Mutating a nanobody against a viral CARD protein

The target is the CARD domain-containing protein from Lymphocystivirus.

Target sequence: MRTMNDVDILFKNRVMFIGNLSLSVINGLLDRLLEVKVFTESELEYCNEELKTKSDKIRFLVDSCRNKGNIASNIFLRVLYKLDNDVFSMIKF

Starting nanobody, numbered sequentially rather than by an antibody scheme: QVQLVESGGGLVQAGGSLRLSCAASRSVTNPQLMGWYRQAPGKQRELVADILIHGSPEYADSVKGRFTIARDNAKNTAYLQMNSLKPEDTAVYYCNADNRGSSGIELWGQGTQVTVSS

Computed backbone of the complex, before any changes:
């Protein structure tokens, strides 16, 4: 009856995202999250300039969407579906 | 070979309700995305609603609050509940299933007519 919400889905799959998201997908996520105003330009700048590893960028993306709530986490999943169907197919619900 | 079977269309008065169903055949098990598009005469086909495999729906602005999409993965079926129907909802409604992670397979139903009379 109750289903796992999208915040929890992002958390459950956090390690998988770190292991499988490419830099091009990370950049696509950042661009689309800015476009739909989930992220600000300051958040993009922080991620692009202050975080040095792909893994740290992924942690920031996932944790930031989770902290912003279910709507932001849903947008992350919808954008991932469009950008990388192979990684989306690996999600455990 | 028909892999998506739509049902539930028909004629209804404005303010009424209809429920569309779309059953995917067993050879198309639990598509990652299922949904409906509609096409009125002389217009381009447009997205109405779609729903991801885990139940995350999206709606066109013109139908938000009036239409509800759901899916039953055990039956490999999606449902579109259409309430508060308006004459501008009149169109052929096509079921769509998309499983891009499996080589980008996209399937379309034959369409079901929905006519809303004033």
């Amino acid at each position: 009856m109750r289903t796992m919400n999208d915040v929890d889905i992002l958390f459950k799959n956090r390690v998988m995202f770190i292991g499988n998201l490419s830099l091009s997908v990370i950049n696509g996520l950042l661009d689309r999250l800015l476009e739909v105003k989930v992220f600000t330009e300051s958040e993009l700048e922080y991620c692009n300039e202050e975080l040095k590893t792909k893994s740290d960028k992924i942690r920031f993306l996932v944790d930031s969407c989770r902290n912003k709530g279910n709507i932001a986490s849903n947008i992350f999943l919808r954008v991932l579906y469009k950008l990388d169907n192979d990684v989306f197919s690996m999600i455990k619900f | 070979q028909v892999q998506l079977v739509e049902s539930g269309g028909g004629l209804v008065q404005a303010g009424g309700s209809l429920r569309l169903s779309c059953a995917a055949s067993r050879s198309v098990t639990n598509p990652q995305l299922m949904g409906w598009y509609r096409q009125a005469p002389g217009k381009q086909r447009e997205l109405v609603a779609d729903i991801l495999i885990h139940g995350s729906p999206e709606y066109a602005d013109s139908v938000k609050g009036r239409f509800t999409i759901a899916r039953d993965n055990a039956k490999n079926t999606a449902y579109l509940q259409m309430n508060s129907l308006k004459p501008e909802d009149t169109a052929v409604y096509y079921c769509n299933a998309d499983n891009r992670g499996s080589s980008g397979i996209e399937l379309w139903g034959q369409g079901t007519q929905v006519t809303v009379s004033s």

All structures and changes in binding described here are computed predictions, unconfirmed by experiment.

1. Problem: The binder's Q32, in CDR1, rests against target Y81 and F88 and hydrogen-bonds to target S89. What does Q32->N do? Solution: The modelled interface improves greatly, and the mutation is kept. N32 retains those contacts and adds a hydrogen bond to target N85, so the shorter amide probably fits better. Binder D98 trades a backbone hydrogen bond to target Y81 for packing, and binder R100 gains one to the backbone of target S89.

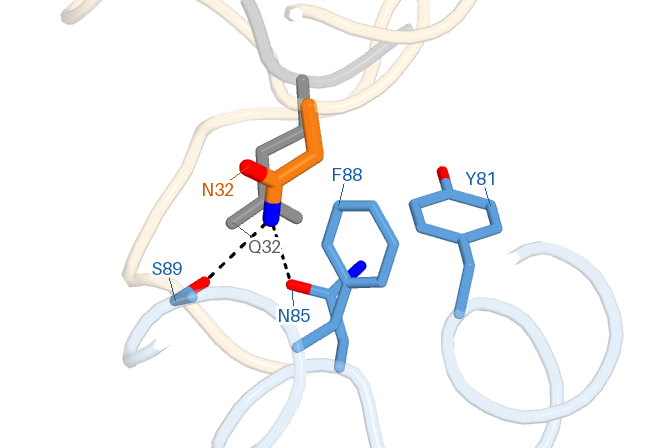
Q32->N beside target Y81, N85, F88 and S89, with the old side chain gray, the new one orange and target residues blue. In every panel, a dashed line is a polar contact in that particular model; the text follows the consensus of the predictions, so the two can differ.

2. Problem: In CDR2, L52 lies against target R78, Y81 and F88, while binder H54 hydrogen-bonds to target D6 and touches I9 and F93. How do L52->W and H54->V fare together? Solution: The candidate ranks far lower, with no reliable placement on the target. Tryptophan may be too bulky, and valine cannot supply histidine's hydrogen bond.

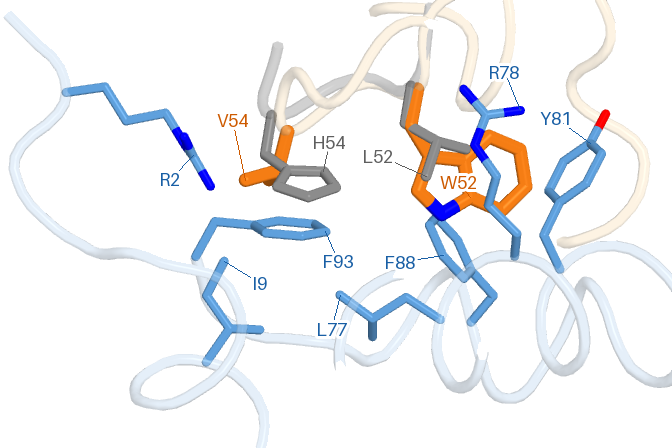
L52->W and H54->V laid onto the earlier pose, near target I9, R78, Y81, F88 and F93.

3. Problem: Binder N32 contacts target Y81, N85, F88 and S89, and CDR3's S103 grazes target D86. What follows from N32->T with S103->A? Solution: The calculation strongly disfavors the pair and gives no dependable complex. Threonine may be unable to reproduce the amide's hydrogen bonds, though neither mutation is tested alone.

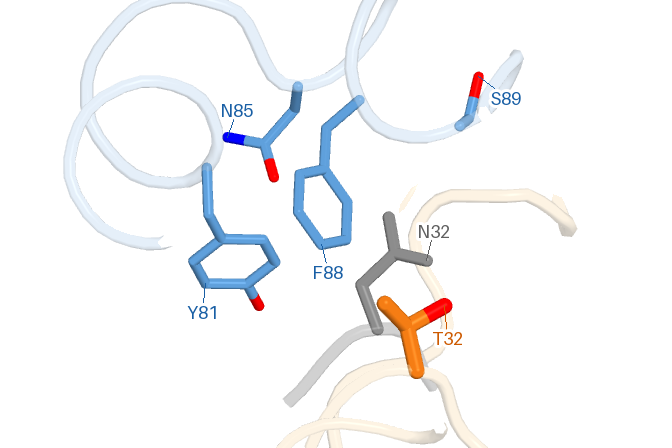
N32->T beside target Y81, N85, F88 and S89.

4. Problem: Binder D50 forms a salt bridge with target R78, and binder I53 touches target F93. What about D50->Q with I53->V? Solution: This candidate ranks much lower, and its position is uncertain. Removing a charge facing arginine and trimming a hydrophobic side chain could both contribute.

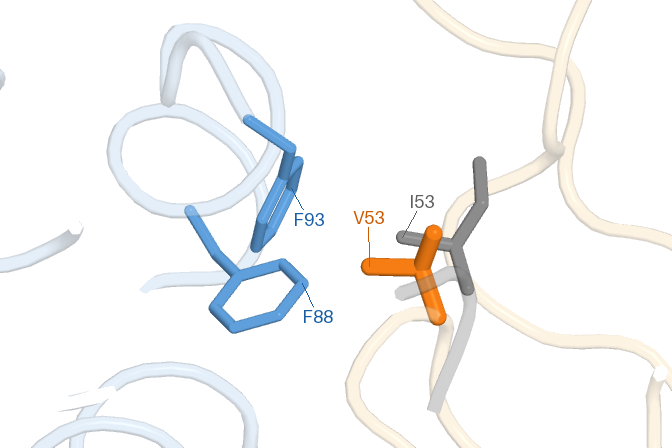
I53->V beside target F88 and F93.

5. Problem: Binder P57 only brushes target R78, while binder D98 leans on target Y81. How do P57->A and D98->R compare with the best design so far? Solution: The modelled interaction gets stronger, and both are carried forward. A57 remains marginal, but R98 lies along target Y81 and N85. Backbone hydrogen bonds appear from binder N99, G101 and S102 to target N85, S89 and D86, respectively. Arginine may help seat CDR3, although its share is not isolated.

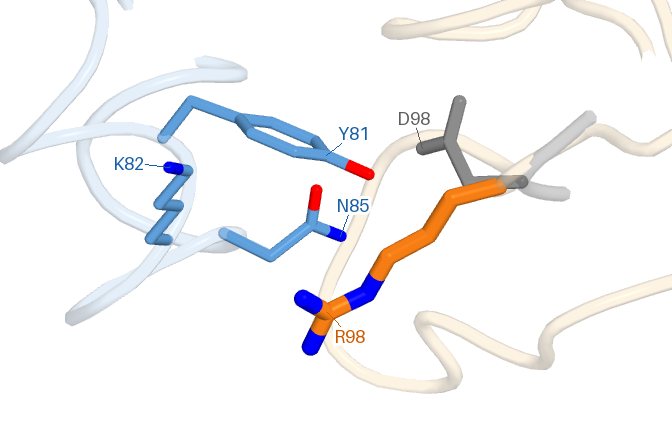
D98->R beside target Y81, K82 and N85.

6. Problem: Binder E58 packs against target R78 and forms a salt bridge with it, while binder R100 now skims target N85 and S89. What do E58->N and R100->S do? Solution: The modelled interface deteriorates sharply. N58 scarcely reaches target R78. Binder S100 settles against target Y81 and N85, but binder R98 loses its packing there, and binder G101 its backbone bond to N85. Lost charge pairing and a disturbed CDR3 are both plausible causes.

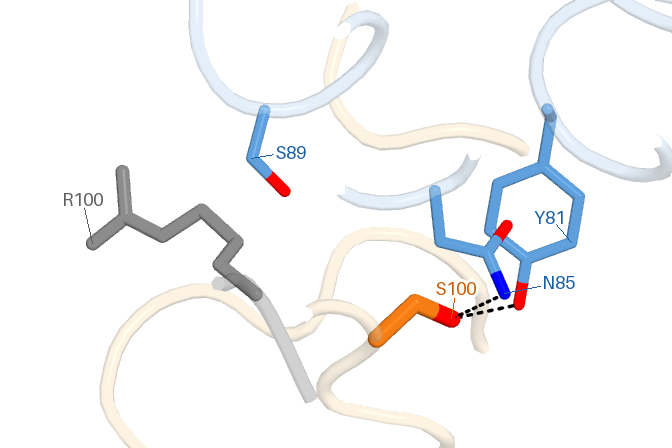
R100->S beside target Y81, N85 and S89.

7. Problem: Binder L52 sits among target R78, Y81 and F88, and binder S102 has a backbone hydrogen bond with target D86. Where does L52->N with S102->L rank? Solution: Far lower, with no trustworthy pose. A polar amide probably replaces leucine poorly beside aromatic rings, though L102 may also matter.

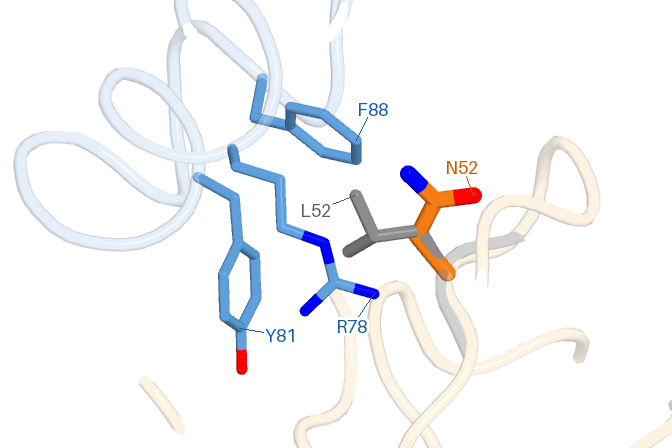
L52->N laid onto the earlier pose, near target R78, Y81 and F88.

8. Problem: L52->F replaces the same leucine, and N99->Q alters a binder residue with a backbone hydrogen bond to target N85. What is the result? Solution: The modelled interaction gets much weaker. Q99 keeps that bond, while F52 touches target L77, R78 and F88 but gives up Y81. The site may need leucine's shape as well as its hydrophobicity.

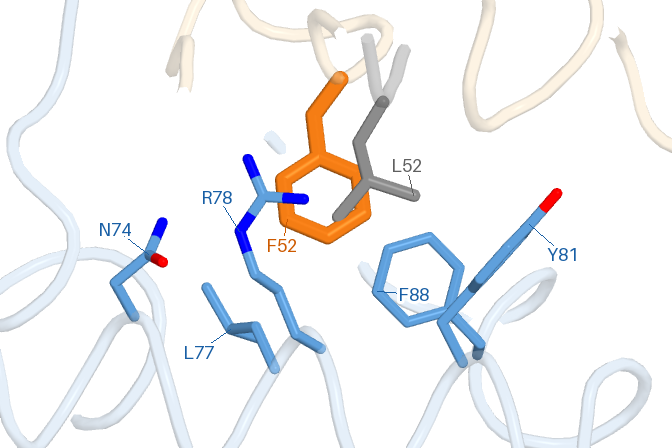
L52->F beside target N74, L77, R78, Y81 and F88.

9. Problem: Binder N99 and S102 make backbone hydrogen bonds with target N85 and D86, respectively. How does the calculation treat N99->Y with S102->H? Solution: It disfavors them. Y99 preserves its bond, but H102 hardly meets target D86, and that lost hydrogen bond may explain the decline.

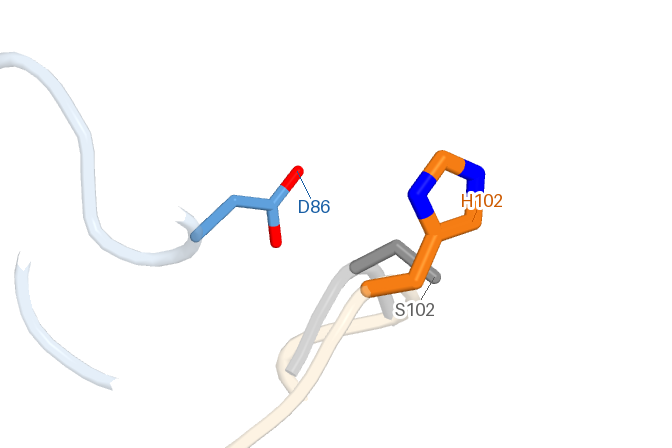
S102->H beside target D86.

10. Problem: Binder S56 has a hydrogen bond to target N74 and a backbone bond with target R78, the salt-bridge partner of binder E58. What happens with S56->N and E58->D? Solution: The candidate ranks lower. N56 bonds to target D6 and R78 but leaves N74, and D58 loses the salt bridge. Aspartate keeps the charge yet seems too short to place it.

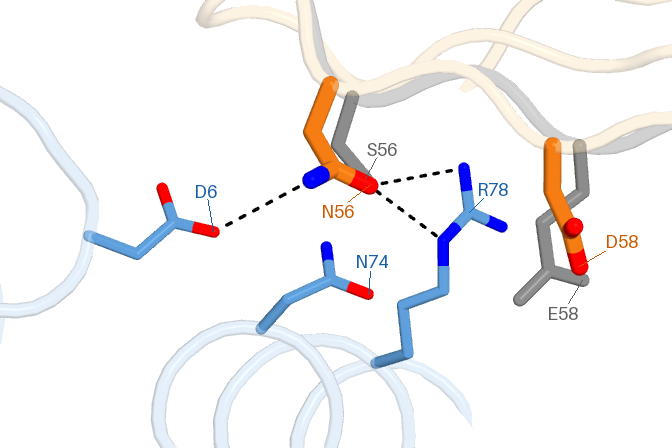
S56->N and E58->D beside target D6, N74 and R78.

11. Problem: Binder N32 touches target Y81 and F88 and bonds to N85 and S89, while binder I53 now meets target F88 and F93. What do N32->S and I53->L bring? Solution: A large deterioration of the modelled interface. S32 keeps the same partners, but L53 loses target F88. Binder H54 picks up F88 and drops its hydrogen bond to target D6, suggesting that the altered branching at 53 shifts this part of CDR2.

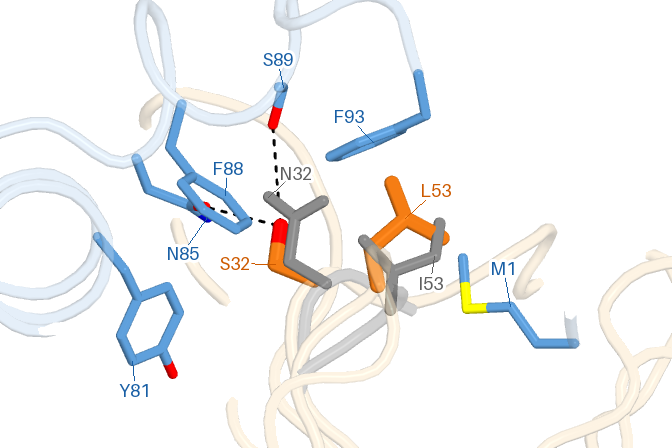
N32->S and I53->L beside target Y81, N85, F88, S89 and F93.

12. Problem: Binder E58 pairs with target R78, and binder S102 has its backbone bond with target D86. How do E58->W and S102->M fare? Solution: They are heavily disfavored by the calculation. M102 retains the bond, while W58 makes only glancing contact with target R78. The missing salt bridge is the likeliest cause.

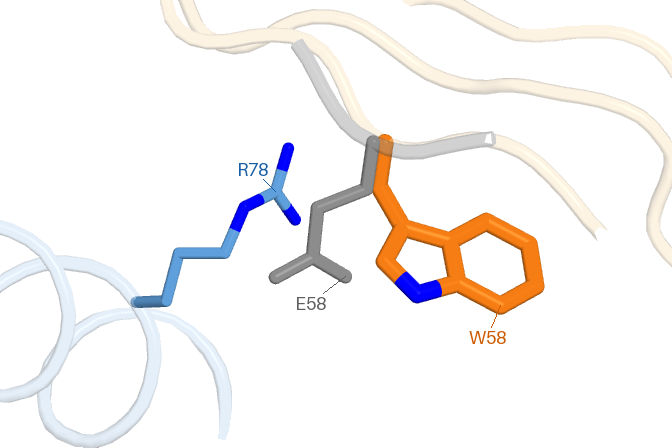
E58->W beside target R78.

13. Problem: Binder L33 rests on target Y81, and binder R100 lightly touches target N85 and S89. What is the effect of L33->V with R100->Q? Solution: The modelled interaction becomes far weaker, although both positions keep their contacts and binder E58 gains a salt bridge to target K82. Binder R98 comes away from target Y81 and N85, and binder N99 loses its backbone bond to N85, so the cost may be indirect.

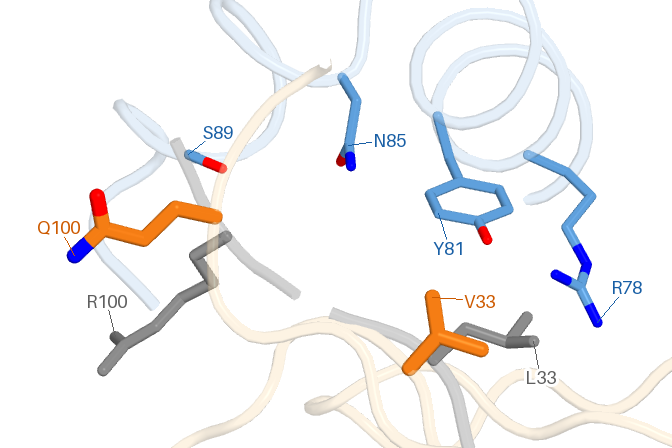
L33->V and R100->Q beside target R78, Y81, N85 and S89.

14. Problem: N99->T and S102->K replace binder residues that have backbone bonds with target N85 and D86. Where does this candidate rank? Solution: It ranks higher and becomes the best design so far. Both bonds persist, and K102 also packs against target D86. A long, positive side chain plausibly suits that acidic residue, though T99 may contribute too.

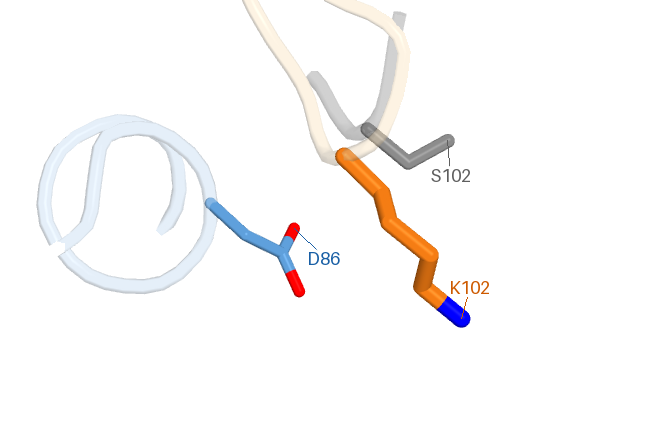
S102->K beside target D86.

15. Problem: Binder L33 contacts target Y81, and binder R98 contacts target Y81 and N85. What comes of L33->I with R98->Q? Solution: The modelled interface deteriorates. Both new residues keep the same partners, so the contacts do not explain the result.

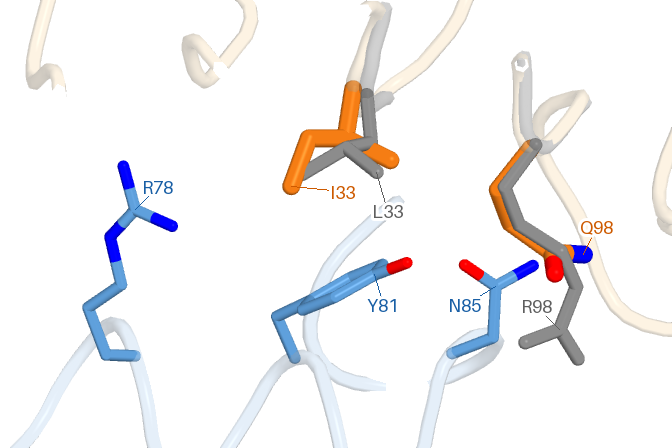
L33->I and R98->Q beside target R78, Y81 and N85.

16. Problem: Binder G101 makes backbone hydrogen bonds with target N85 and S89. What does G101->L do alone? Solution: The modelled interaction gets weaker. L101 loses those bonds and merely grazes target N85 and D86, while the backbone bond to D86 passes from binder K102 to S103. Glycine's small size and flexibility probably let the loop approach closely.

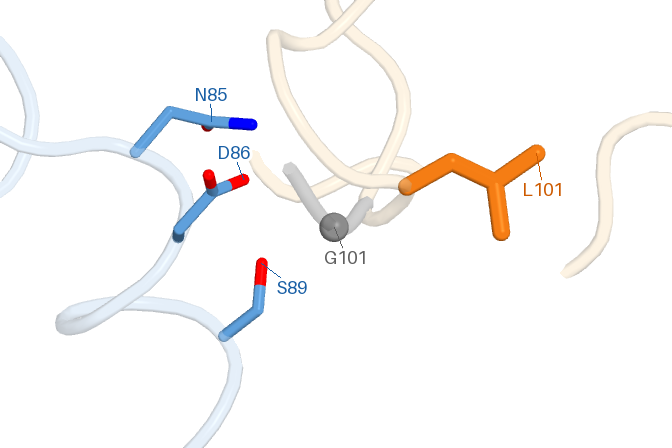
G101->L beside target N85, D86 and S89.

The best design overall is candidate 14, which ranks far higher than the start and carries Q32->N, P57->A, D98->R, N99->T and S102->K.

Its sequence: QVQLVESGGGLVQAGGSLRLSCAASRSVTNPNLMGWYRQAPGKQRELVADILIHGSAEYADSVKGRFTIARDNAKNTAYLQMNSLKPEDTAVYYCNARTRGKSGIELWGQGTQVTVSS

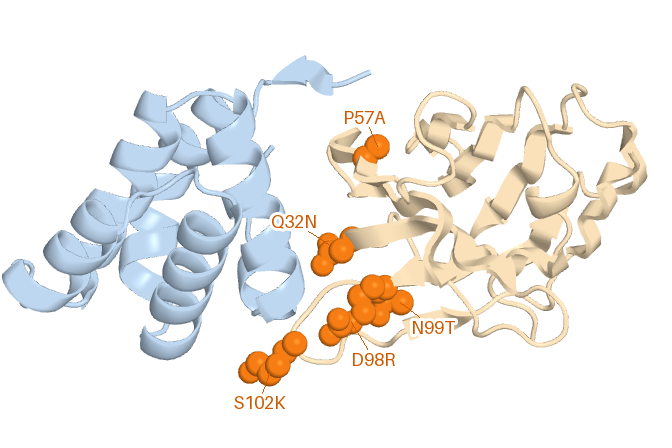
The final complex, with the target pale blue, the binder pale orange and side chains that differ from the start as orange spheres.

The predictions favor a binder that covers the target's aromatic Y81, F88 and F93 and pairs with the polar residues around them. In CDR1, that means a short amide at 32, bonding to target N85 and S89, beside leucine at 33. In CDR2, it means aliphatic L52 and I53 against the rings, H54 bonding to target D6, and S56 bonding to target N74. Binder D50 and E58 supply negative charges for target R78. In CDR3, the calculation favors long, basic R98 and K102 alongside T99 and R100, with glycine at 101 and backbone hydrogen bonds to target N85, D86 and S89.

The predictions argue against neutralizing binder position 50 or 58, shortening 58, placing aromatic or polar residues at 52, or adding bulk at 101. Even conservative swaps at 33 and 53 appear only in lower-ranked candidates. Most mutations come in pairs, so the preferences for N32 over glutamine and G101 over leucine are the only ones isolated.